Substitutions in a nanobody against a Nostoc sugar ABC transporter permease

Target, a sugar ABC transporter permease from Nostoc (possibly a single domain of it): MASTSNVQITIALQEPGLDDDELQDQTQRLLQQMLELDEVEDASLYREAEAPEGSKSLTGLAVGWLTTQVNAKNIKALMGFLGDRLGNKTIELEIESNGKKLKVKASSRQELEAAIEAAQKFVAG

Starting nanobody, numbered sequentially along the chain: QVQLQESGGGLVQPGGSLRLSCAASGSLSNADVYGWYRQPPGKQREWVATIRRSGTAFYADSVKGRFAISRDNAKNTVYLQMNDLKPEDTAVYYCNALKGDDFSWGQGTQVTVSS

Here is the predicted structure of the unmutated complex.
């Protein structure tokens, strides 16, 4: 019997004033930081067969995007990690759990902390 | 100062194998994670593999089953064994280290897969 306790999170970073190379470097840094965490089951750069409207894709990768799989029991730890690392950045999160999706956007530390609380409640409920 | 030094790149035929090495020194010794990235001609640098201090490894889908990352913590060296190489694997391969807040890159080694 397979448990469906894993949660998929797609993270999009955006920071005004960064070019695509700088943004992708920050995204790669975040990927490595997440893969260090025992709580993360998997993570990778987001791939899309076609570039999303309004995004740049020079190699078939959406700039500033990554995805991760986290066991639901570890979502609070991951969200705390994101809050600690991304407090000054504009981000979008899409959290998928049990066929339901929550999409949040944060462009300040206060908004990010609120988005993290919403994500934790979403996964718990 | 150069603290990550890649080696082992070269020209190889499709289906062949190469083993890349990356020697870590100074403050990047015993990094929390090491990774391999690659930059194909005309494309952005893309993630290939990551390995924790514990030896737990993660791979991009495009290389799963063909590449194996490993690390020798006593020698502060990380390896990438690349098997069943394809023309699409042609790229400059970069070693990467994350240790605390230090996120650093090597200078790269060229891998060319061509008949």
């Amino acid at each position: 019997m397979a448990s469906t306790s894993n949660v998929q999170i797609t993270i999009a970073l955006q920071e005004p004033g960064l070019d695509d190379d700088e943004l992708q470097d920050q995204t790669q840094r975040l990927l490595q930081q997440m893969l260090e965490l025992d709580e993360v089951e998997d993570a990778s750069l987001y791939r899309e067969a076609e570039a999303p409207e309004g995004s740049k894709s020079l190699t078939g990768l959406a700039v500033g995007w990554l995805t991760t799989q986290v066991n639901a029991k570890n979502i609070k730890a991951l969200m705390g990690f994101l809050g600690d690392r991304l407090g000054n950045k504009t981000i979008e999160l899409e959290i998928e759990s049990n066929g339901k999706k929550l999409k949040v956007k944060a462009s300040s530390r206060q908004e990010l902390e609120a988005a993290i609380e919403a994500a934790q409640k979403f996964v718990a409920g | 100062q150069v603290q990550l030094q890649e080696s082992g790149g070269g020209l190889v035929q499709p289906g062949g194998s190469l083993r890349l090495s990356c020697a870590a020194s100074g403050s990047l010794s015993n990094a929390d994670v090491y990774g391999w990235y690659r930059q194909p001609p005309g494309k952005q640098r893309e993630w290939v593999a990551t390995i924790r201090r514990s030896g737990t490894a993660f791979y991009a889908d495009s290389v799963k089953g063909r590449f194996a990352i490993s690390r020798d913590n006593a020698k502060n060296t990380v390896y990438l064994q690349m098997n069943d190489l394809k023309p699409e694997d042609t790229a400059v391969y970069y070693c990467n280290a994350l240790k605390g807040d230090d996120f650093s890159w090597g200078q790269g080694t060229q891998v060319t897969v061509s008949s």

All structures and binding outcomes here are computer predictions, not measurements.

The first mutant carries Phe58Pro in the nanobody's CDR2. Predicted affinity decreases sharply from that of the starting design. Phe58 rests against Leu35 on a target helix, and with proline there the nanobody can no longer be placed reliably. Losing the ring probably uncovers the hydrophobic leucine, and proline may also distort the nanobody backbone.

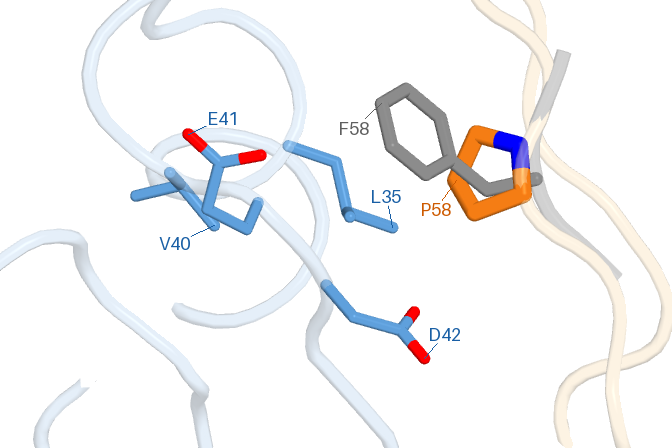
Phe58Pro is overlaid on the earlier pose, with the old side chain in gray, the new one in orange and target Leu35, Val40, Glu41 and Asp42 in blue. These views use one predicted model apiece and draw its polar contacts as dashes; some don't hold up in repeat predictions, and the text doesn't count them.

Thr56Ile in CDR2 is paired with Phe103Glu in CDR3. This mutant scores far below the starting design. Thr56 has no consistent target contact, whereas Phe103 lies against target Gln28, Arg29 and Gln32. The mutant's binding mode is uncertain, and the loss cannot be assigned to either substitution.

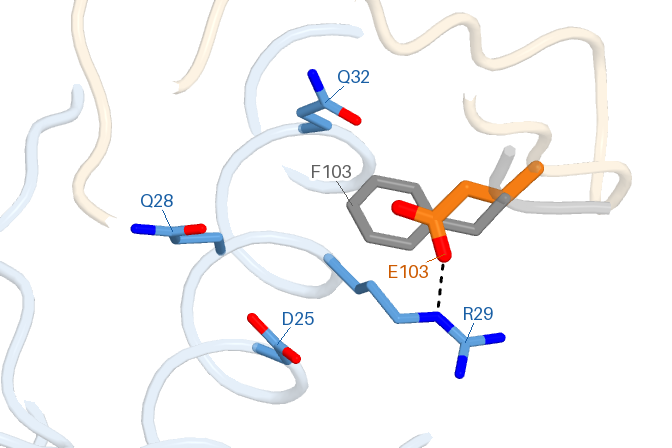
Phe103Glu is shown with target Asp25, Gln28, Arg29 and Gln32.

Phe103His, made alone, gives a large predicted loss. No dependable pose remains to show what becomes of the contacts with target Gln28, Arg29 and Gln32. The smaller, more polar histidine ring may give up some of that packing while offering little attraction to the positive Arg29 in return.

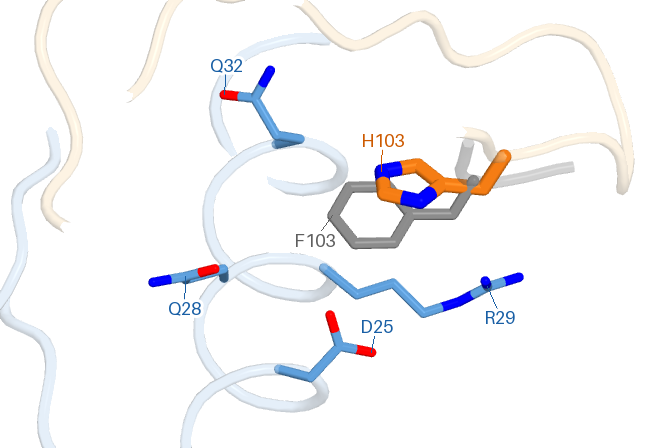
Phe103His is overlaid on the earlier pose beside target Asp25, Gln28, Arg29 and Gln32.

The CDR2 mutant Arg52Asn is far inferior by the score. Arg52 reaches the end of a target helix, where it hydrogen bonds to the backbone of Leu35 and Leu37 and forms a salt bridge with Asp38. The mutant has no well-defined pose, plausibly because asparagine lacks both the reach and the charge for this site.

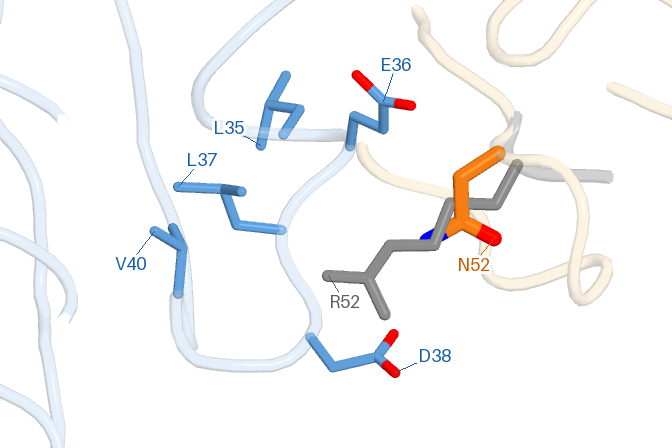
Arg52Asn is superposed on the earlier pose near target Leu35, Leu37 and Asp38.

With Arg52Lys, predicted affinity decreases, though less steeply than with asparagine. Lysine keeps the positive charge that suits target Asp38, yet the placement is again unreliable. This suggests that arginine's flat guanidinium group, which can donate hydrogen bonds in several directions, matters beyond its charge.

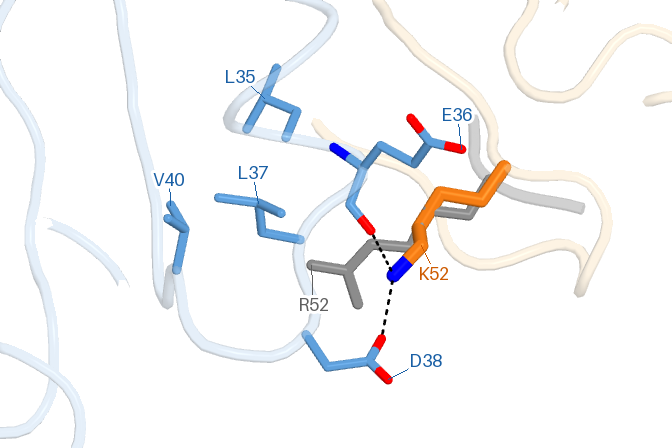
Arg52Lys appears with target Leu35, Glu36, Leu37, Asp38 and Val40.

The next mutant combines Asp32His in CDR1 with Arg52Ser, and scores far below the starting design. Histidine removes a negative charge beside target Glu36, while serine is probably too short to reproduce arginine's bonds to target Leu35, Leu37 and Asp38. No trustworthy pose emerges. Losing Arg52 could account for the result, so the effect of histidine remains unknown.

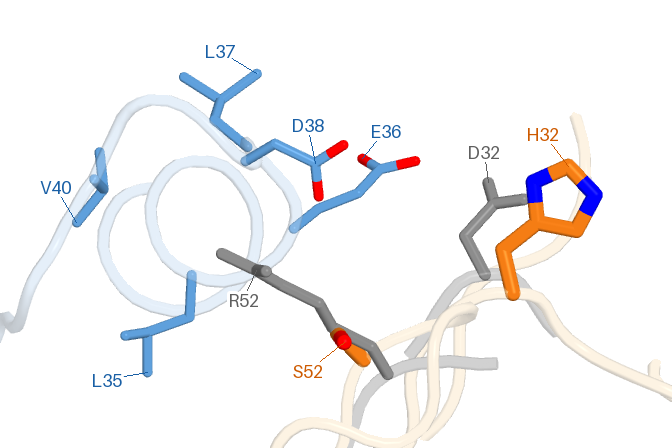
Arg52Ser and Asp32His are overlaid on the earlier pose near target Leu35, Glu36, Leu37 and Asp38.

Asp32Gly follows, and predicted affinity increases. Nanobody Asp32 presses against target Glu36, bringing like charges together, whereas glycine only grazes that residue. Nanobody Tyr37 also gains a hydrogen bond to target Gln32. Relief of charge repulsion is a likely explanation, although glycine's flexibility may help too. This mutant becomes the current lead.

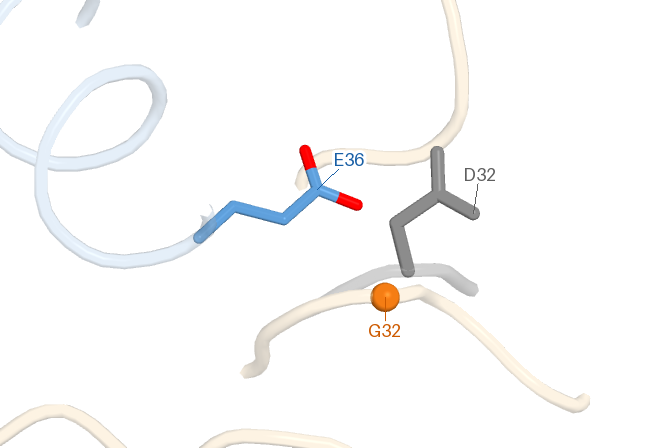
Asp32Gly is shown beside target Glu36.

On this background, Arg52Tyr produces a large predicted loss. In the current lead, Arg52 bonds to the backbone of target Leu35, Leu37 and Val40 and pairs with Asp38. Tyrosine leaves the pose unresolved. It is large, but its rigid, neutral ring presumably cannot supply that spread of polar contacts.

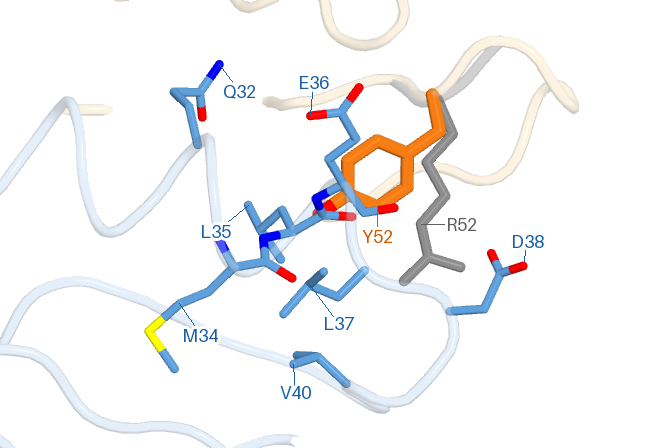
Arg52Tyr is superposed on the earlier pose among target residues including Leu35, Leu37, Asp38 and Val40.

Asn30Asp and Ala31Ile enter CDR1 together, and the mutant scores above the current lead. Neither position has a lasting target contact before or after. Elsewhere, framework Gln44 now touches target Asp21, and Trp47 meets target Gln28 through packing and a hydrogen bond from its own backbone. Meanwhile, nanobody Asp101 loses its backbone bond to target Arg29, and Phe103 loses contact with target Gln28. The effect may be indirect, but the contacts do not explain it or single out either substitution. Both are carried forward with Gly32.

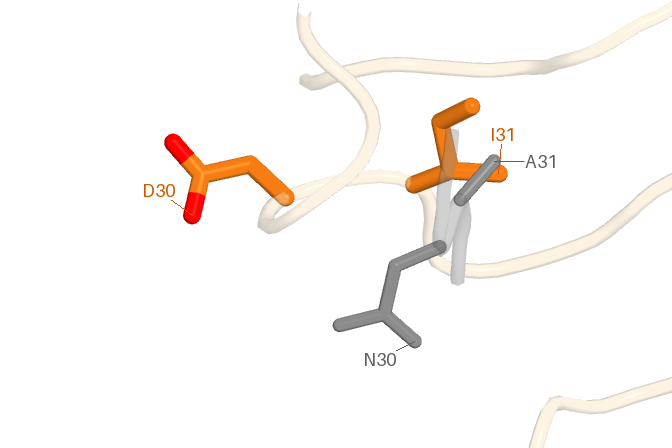
Asn30Asp and Ala31Ile are shown with the old binder laid onto the new pose and no target residue near enough to draw.

Leu98Asn in CDR3 is inferior to the current lead by the score. Leucine sits against target Gln32 and Gln33, while asparagine touches and hydrogen bonds to Gln32 alone. Nanobody Tyr37 also loses its bond to the target Gln28 backbone, and Trp47 loses its packing with target Leu35 and Ser44. The new hydrogen bond apparently does not repay the poorer fit.

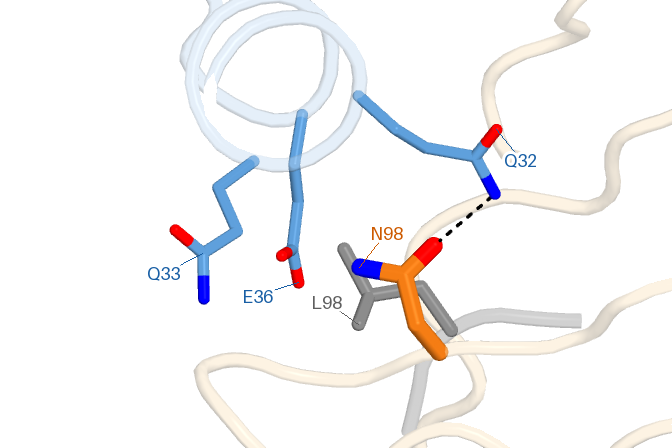
Leu98Asn appears with target Gln32, Gln33 and Glu36.

Phe103Glu is now made alone on the current lead, and brings a predicted gain. Ring packing against target Arg29 and Gln32 gives way to a salt bridge with Arg29. Nanobody Gln44 gains a hydrogen bond to target Asp25, and the Gly100 backbone bonds to target Gln33 and Glu36. In exchange, nanobody Tyr37 loses its contacts with target Gln28 and its hydrogen bond to Gln32.

The charge pair plausibly helps CDR3 settle against the helix. The same substitution accompanies a large predicted loss when paired with Thr56Ile on the starting design, so either that partner or the different CDR1 background may account for the contrast. Glu103 joins the current lead.

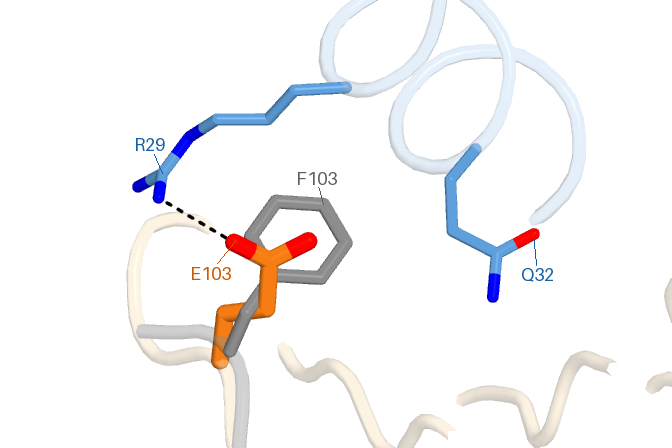
Phe103Glu is shown beside target Arg29 and Gln32.

Gly35Asn in CDR1 decreases predicted affinity greatly. Glycine hardly meets target Gln32, and asparagine forms a hydrogen bond to it. Nanobody Tyr37 regains packing with target Gln28, but Val33 loses contact with target Gln32, and Gln44 loses its bonds to target Asp25 and the Asp21 backbone. A side chain here may crowd the space around Gln32 and displace other contacts.

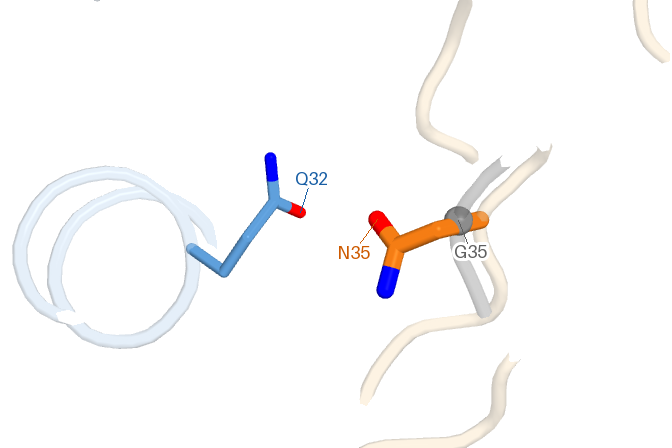
Gly35Asn is drawn with target Gln32.

Phe58Leu scores far below the current lead. The phenylalanine lies against target Leu35 and Asp42, and the leucine mutant finds no convincing pose. Since leucine is also hydrophobic, this result and the proline mutant together suggest that the site depends on the breadth and shape of the aromatic ring.

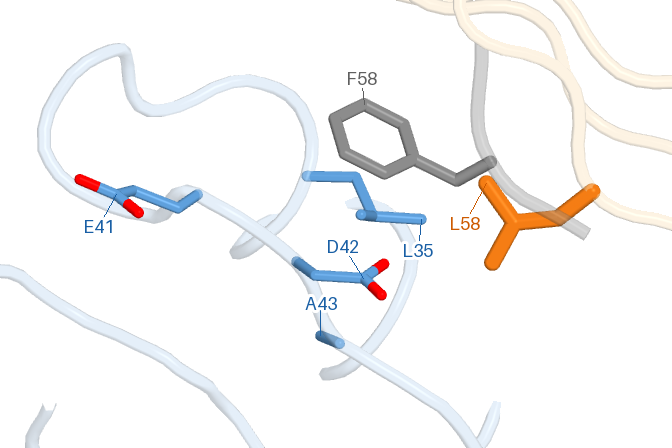
Phe58Leu appears with target Leu35, Glu41, Asp42 and Ala43.

Gly32Asn together with the reversion Glu103Phe is far inferior by the score. Asparagine turns a glancing contact with target Glu36 into packing and a hydrogen bond. Phe103 trades the salt bridge for packing against target Arg29 and Gln32, and nanobody Tyr37 recovers its contacts with target Gln28. The bonds from Gln44 to target Asp25 and from Gly100 to target Gln33 and Glu36 disappear. These shifts largely reverse those seen with Phe103Glu, so the reversion probably contributes, but the share due to Asn32 is unresolved.

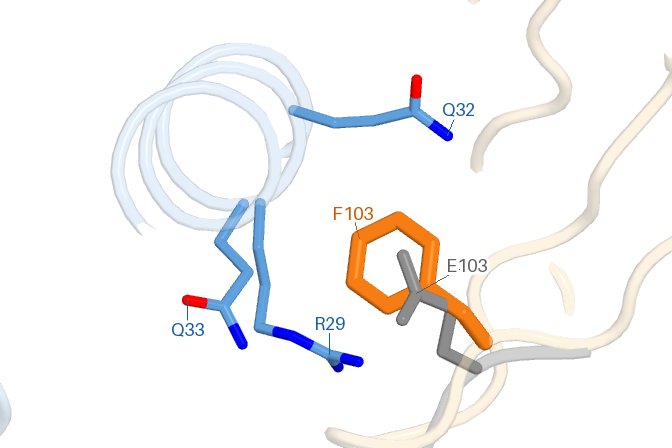
Glu103Phe is shown with target Arg29, Gln32 and Gln33.

Arg52Leu is combined with Lys99Asn in CDR3, for a large predicted loss. Lys99 only brushes target Glu36, whereas Arg52 bonds to the backbone of target Leu35, Leu37 and Val40, which a leucine side chain cannot do. The mutant cannot be positioned with confidence. The single substitutions at position 52 make the missing arginine the likelier cause, though this pair does not isolate it.

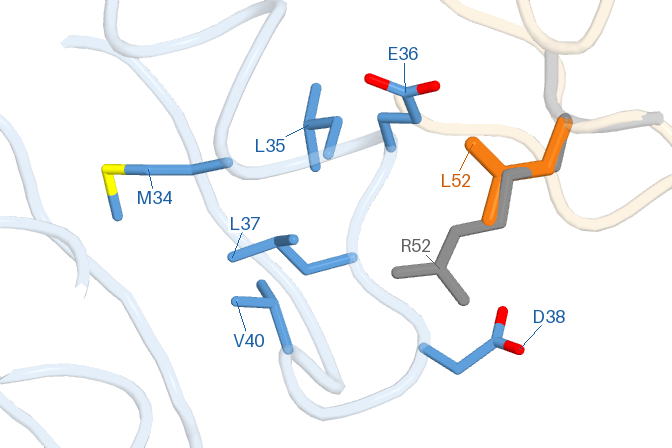
Arg52Leu is overlaid on the earlier pose near target Leu35, Leu37, Asp38 and Val40.

Arg52Pro and Phe58Gly alter CDR2 together, and predicted affinity decreases steeply. The nanobody adopts a different pose, in which Pro52 rests on target Asp25 and Gln28 and Gly58 scarcely reaches Gln28. These contacts replace the arginine's bonds to the target backbone and the ring's packing with Leu35 and Asp42. Without them, CDR2 seems to lose its hold on the end of the helix.

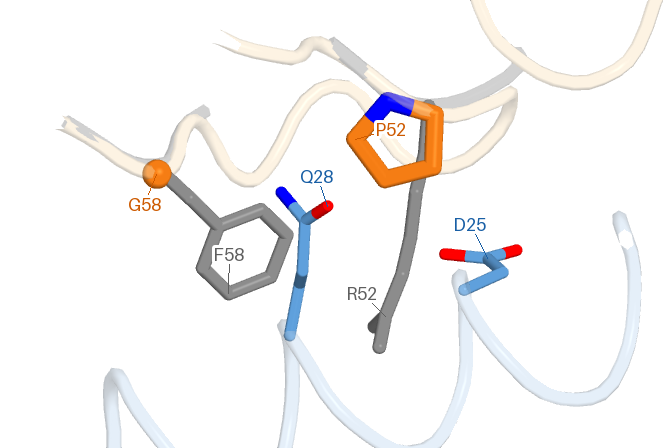
Arg52Pro and Phe58Gly are shown near target Asp25 and Gln28, with the old binder laid onto the new pose.

Tyr34Trp in CDR1 scores far below the current lead. Either ring makes only marginal contact with target Gln32, so direct contacts do not explain the result. Elsewhere, nanobody Gln44 loses its bond to target Asp25, Trp47 its packing with target Leu35, and Gly100 its bond to target Gln33. The bulkier ring may disturb the nanobody's own loop packing.

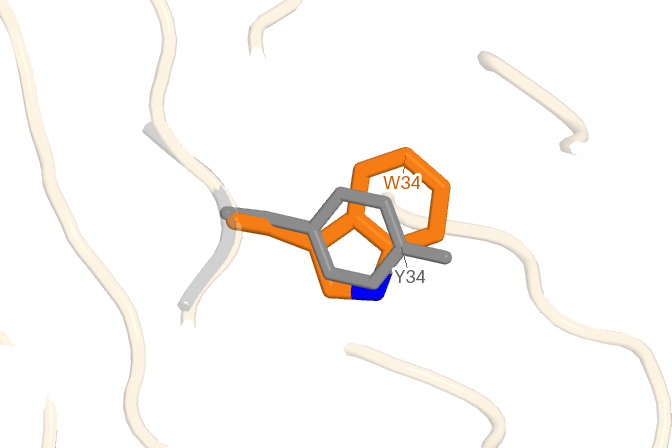
Tyr34Trp is shown with no target residue close enough to draw.

The best design overall carries Asn30Asp, Ala31Ile, Asp32Gly and Phe103Glu. It scores far above the starting nanobody, and its interface is predicted with confidence.

Final sequence: QVQLQESGGGLVQPGGSLRLSCAASGSLSDIGVYGWYRQPPGKQREWVATIRRSGTAFYADSVKGRFAISRDNAKNTVYLQMNDLKPEDTAVYYCNALKGDDESWGQGTQVTVSS

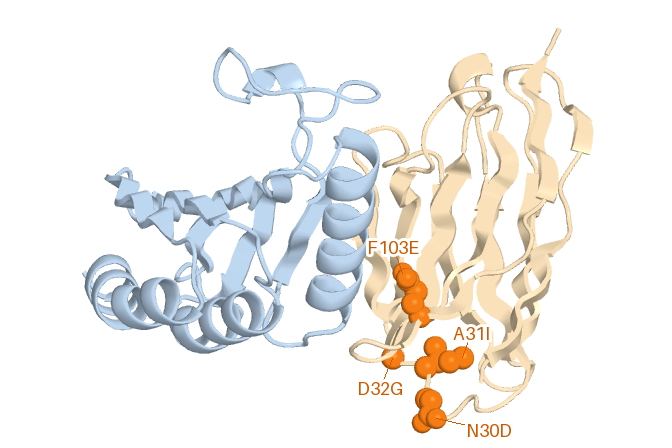
The final complex has the target in pale blue and the nanobody in pale orange, with side chains that differ from the start as orange spheres.

The predictions favor a binder that follows the target helix from Asp21 to Glu36 and holds its far end with CDR2. There they call for arginine at position 52, bonding to the backbone of target Leu35, Leu37 and Val40, and phenylalanine at 58, covering target Leu35 and Asp42. Even lysine at 52 or leucine at 58 lowers predicted affinity. In CDR3, they favor hydrophobic Leu98 against target Gln32 and Gln33 and, with the final CDR1, acidic Glu103 opposite target Arg29.

Other nanobody residues carry the modelled interface but are untested by substitution. Trp47 covers target Leu31, Leu35, Ser44 and Leu45, Thr50 and Asn96 hydrogen bond to target Gln32, Gln44 bonds to target Asp21 and Asp25, and Asp101 pairs with target Arg85.

In CDR1, the predictions favor glycine at 32 and 35, tyrosine at 34, and Asp30 with Ile31 as a pair. They disfavor an acidic side chain at 32 beside target Glu36, added bulk at 34 or 35, and new hydrogen bonds to target Gln32 that come at the cost of the surrounding fit.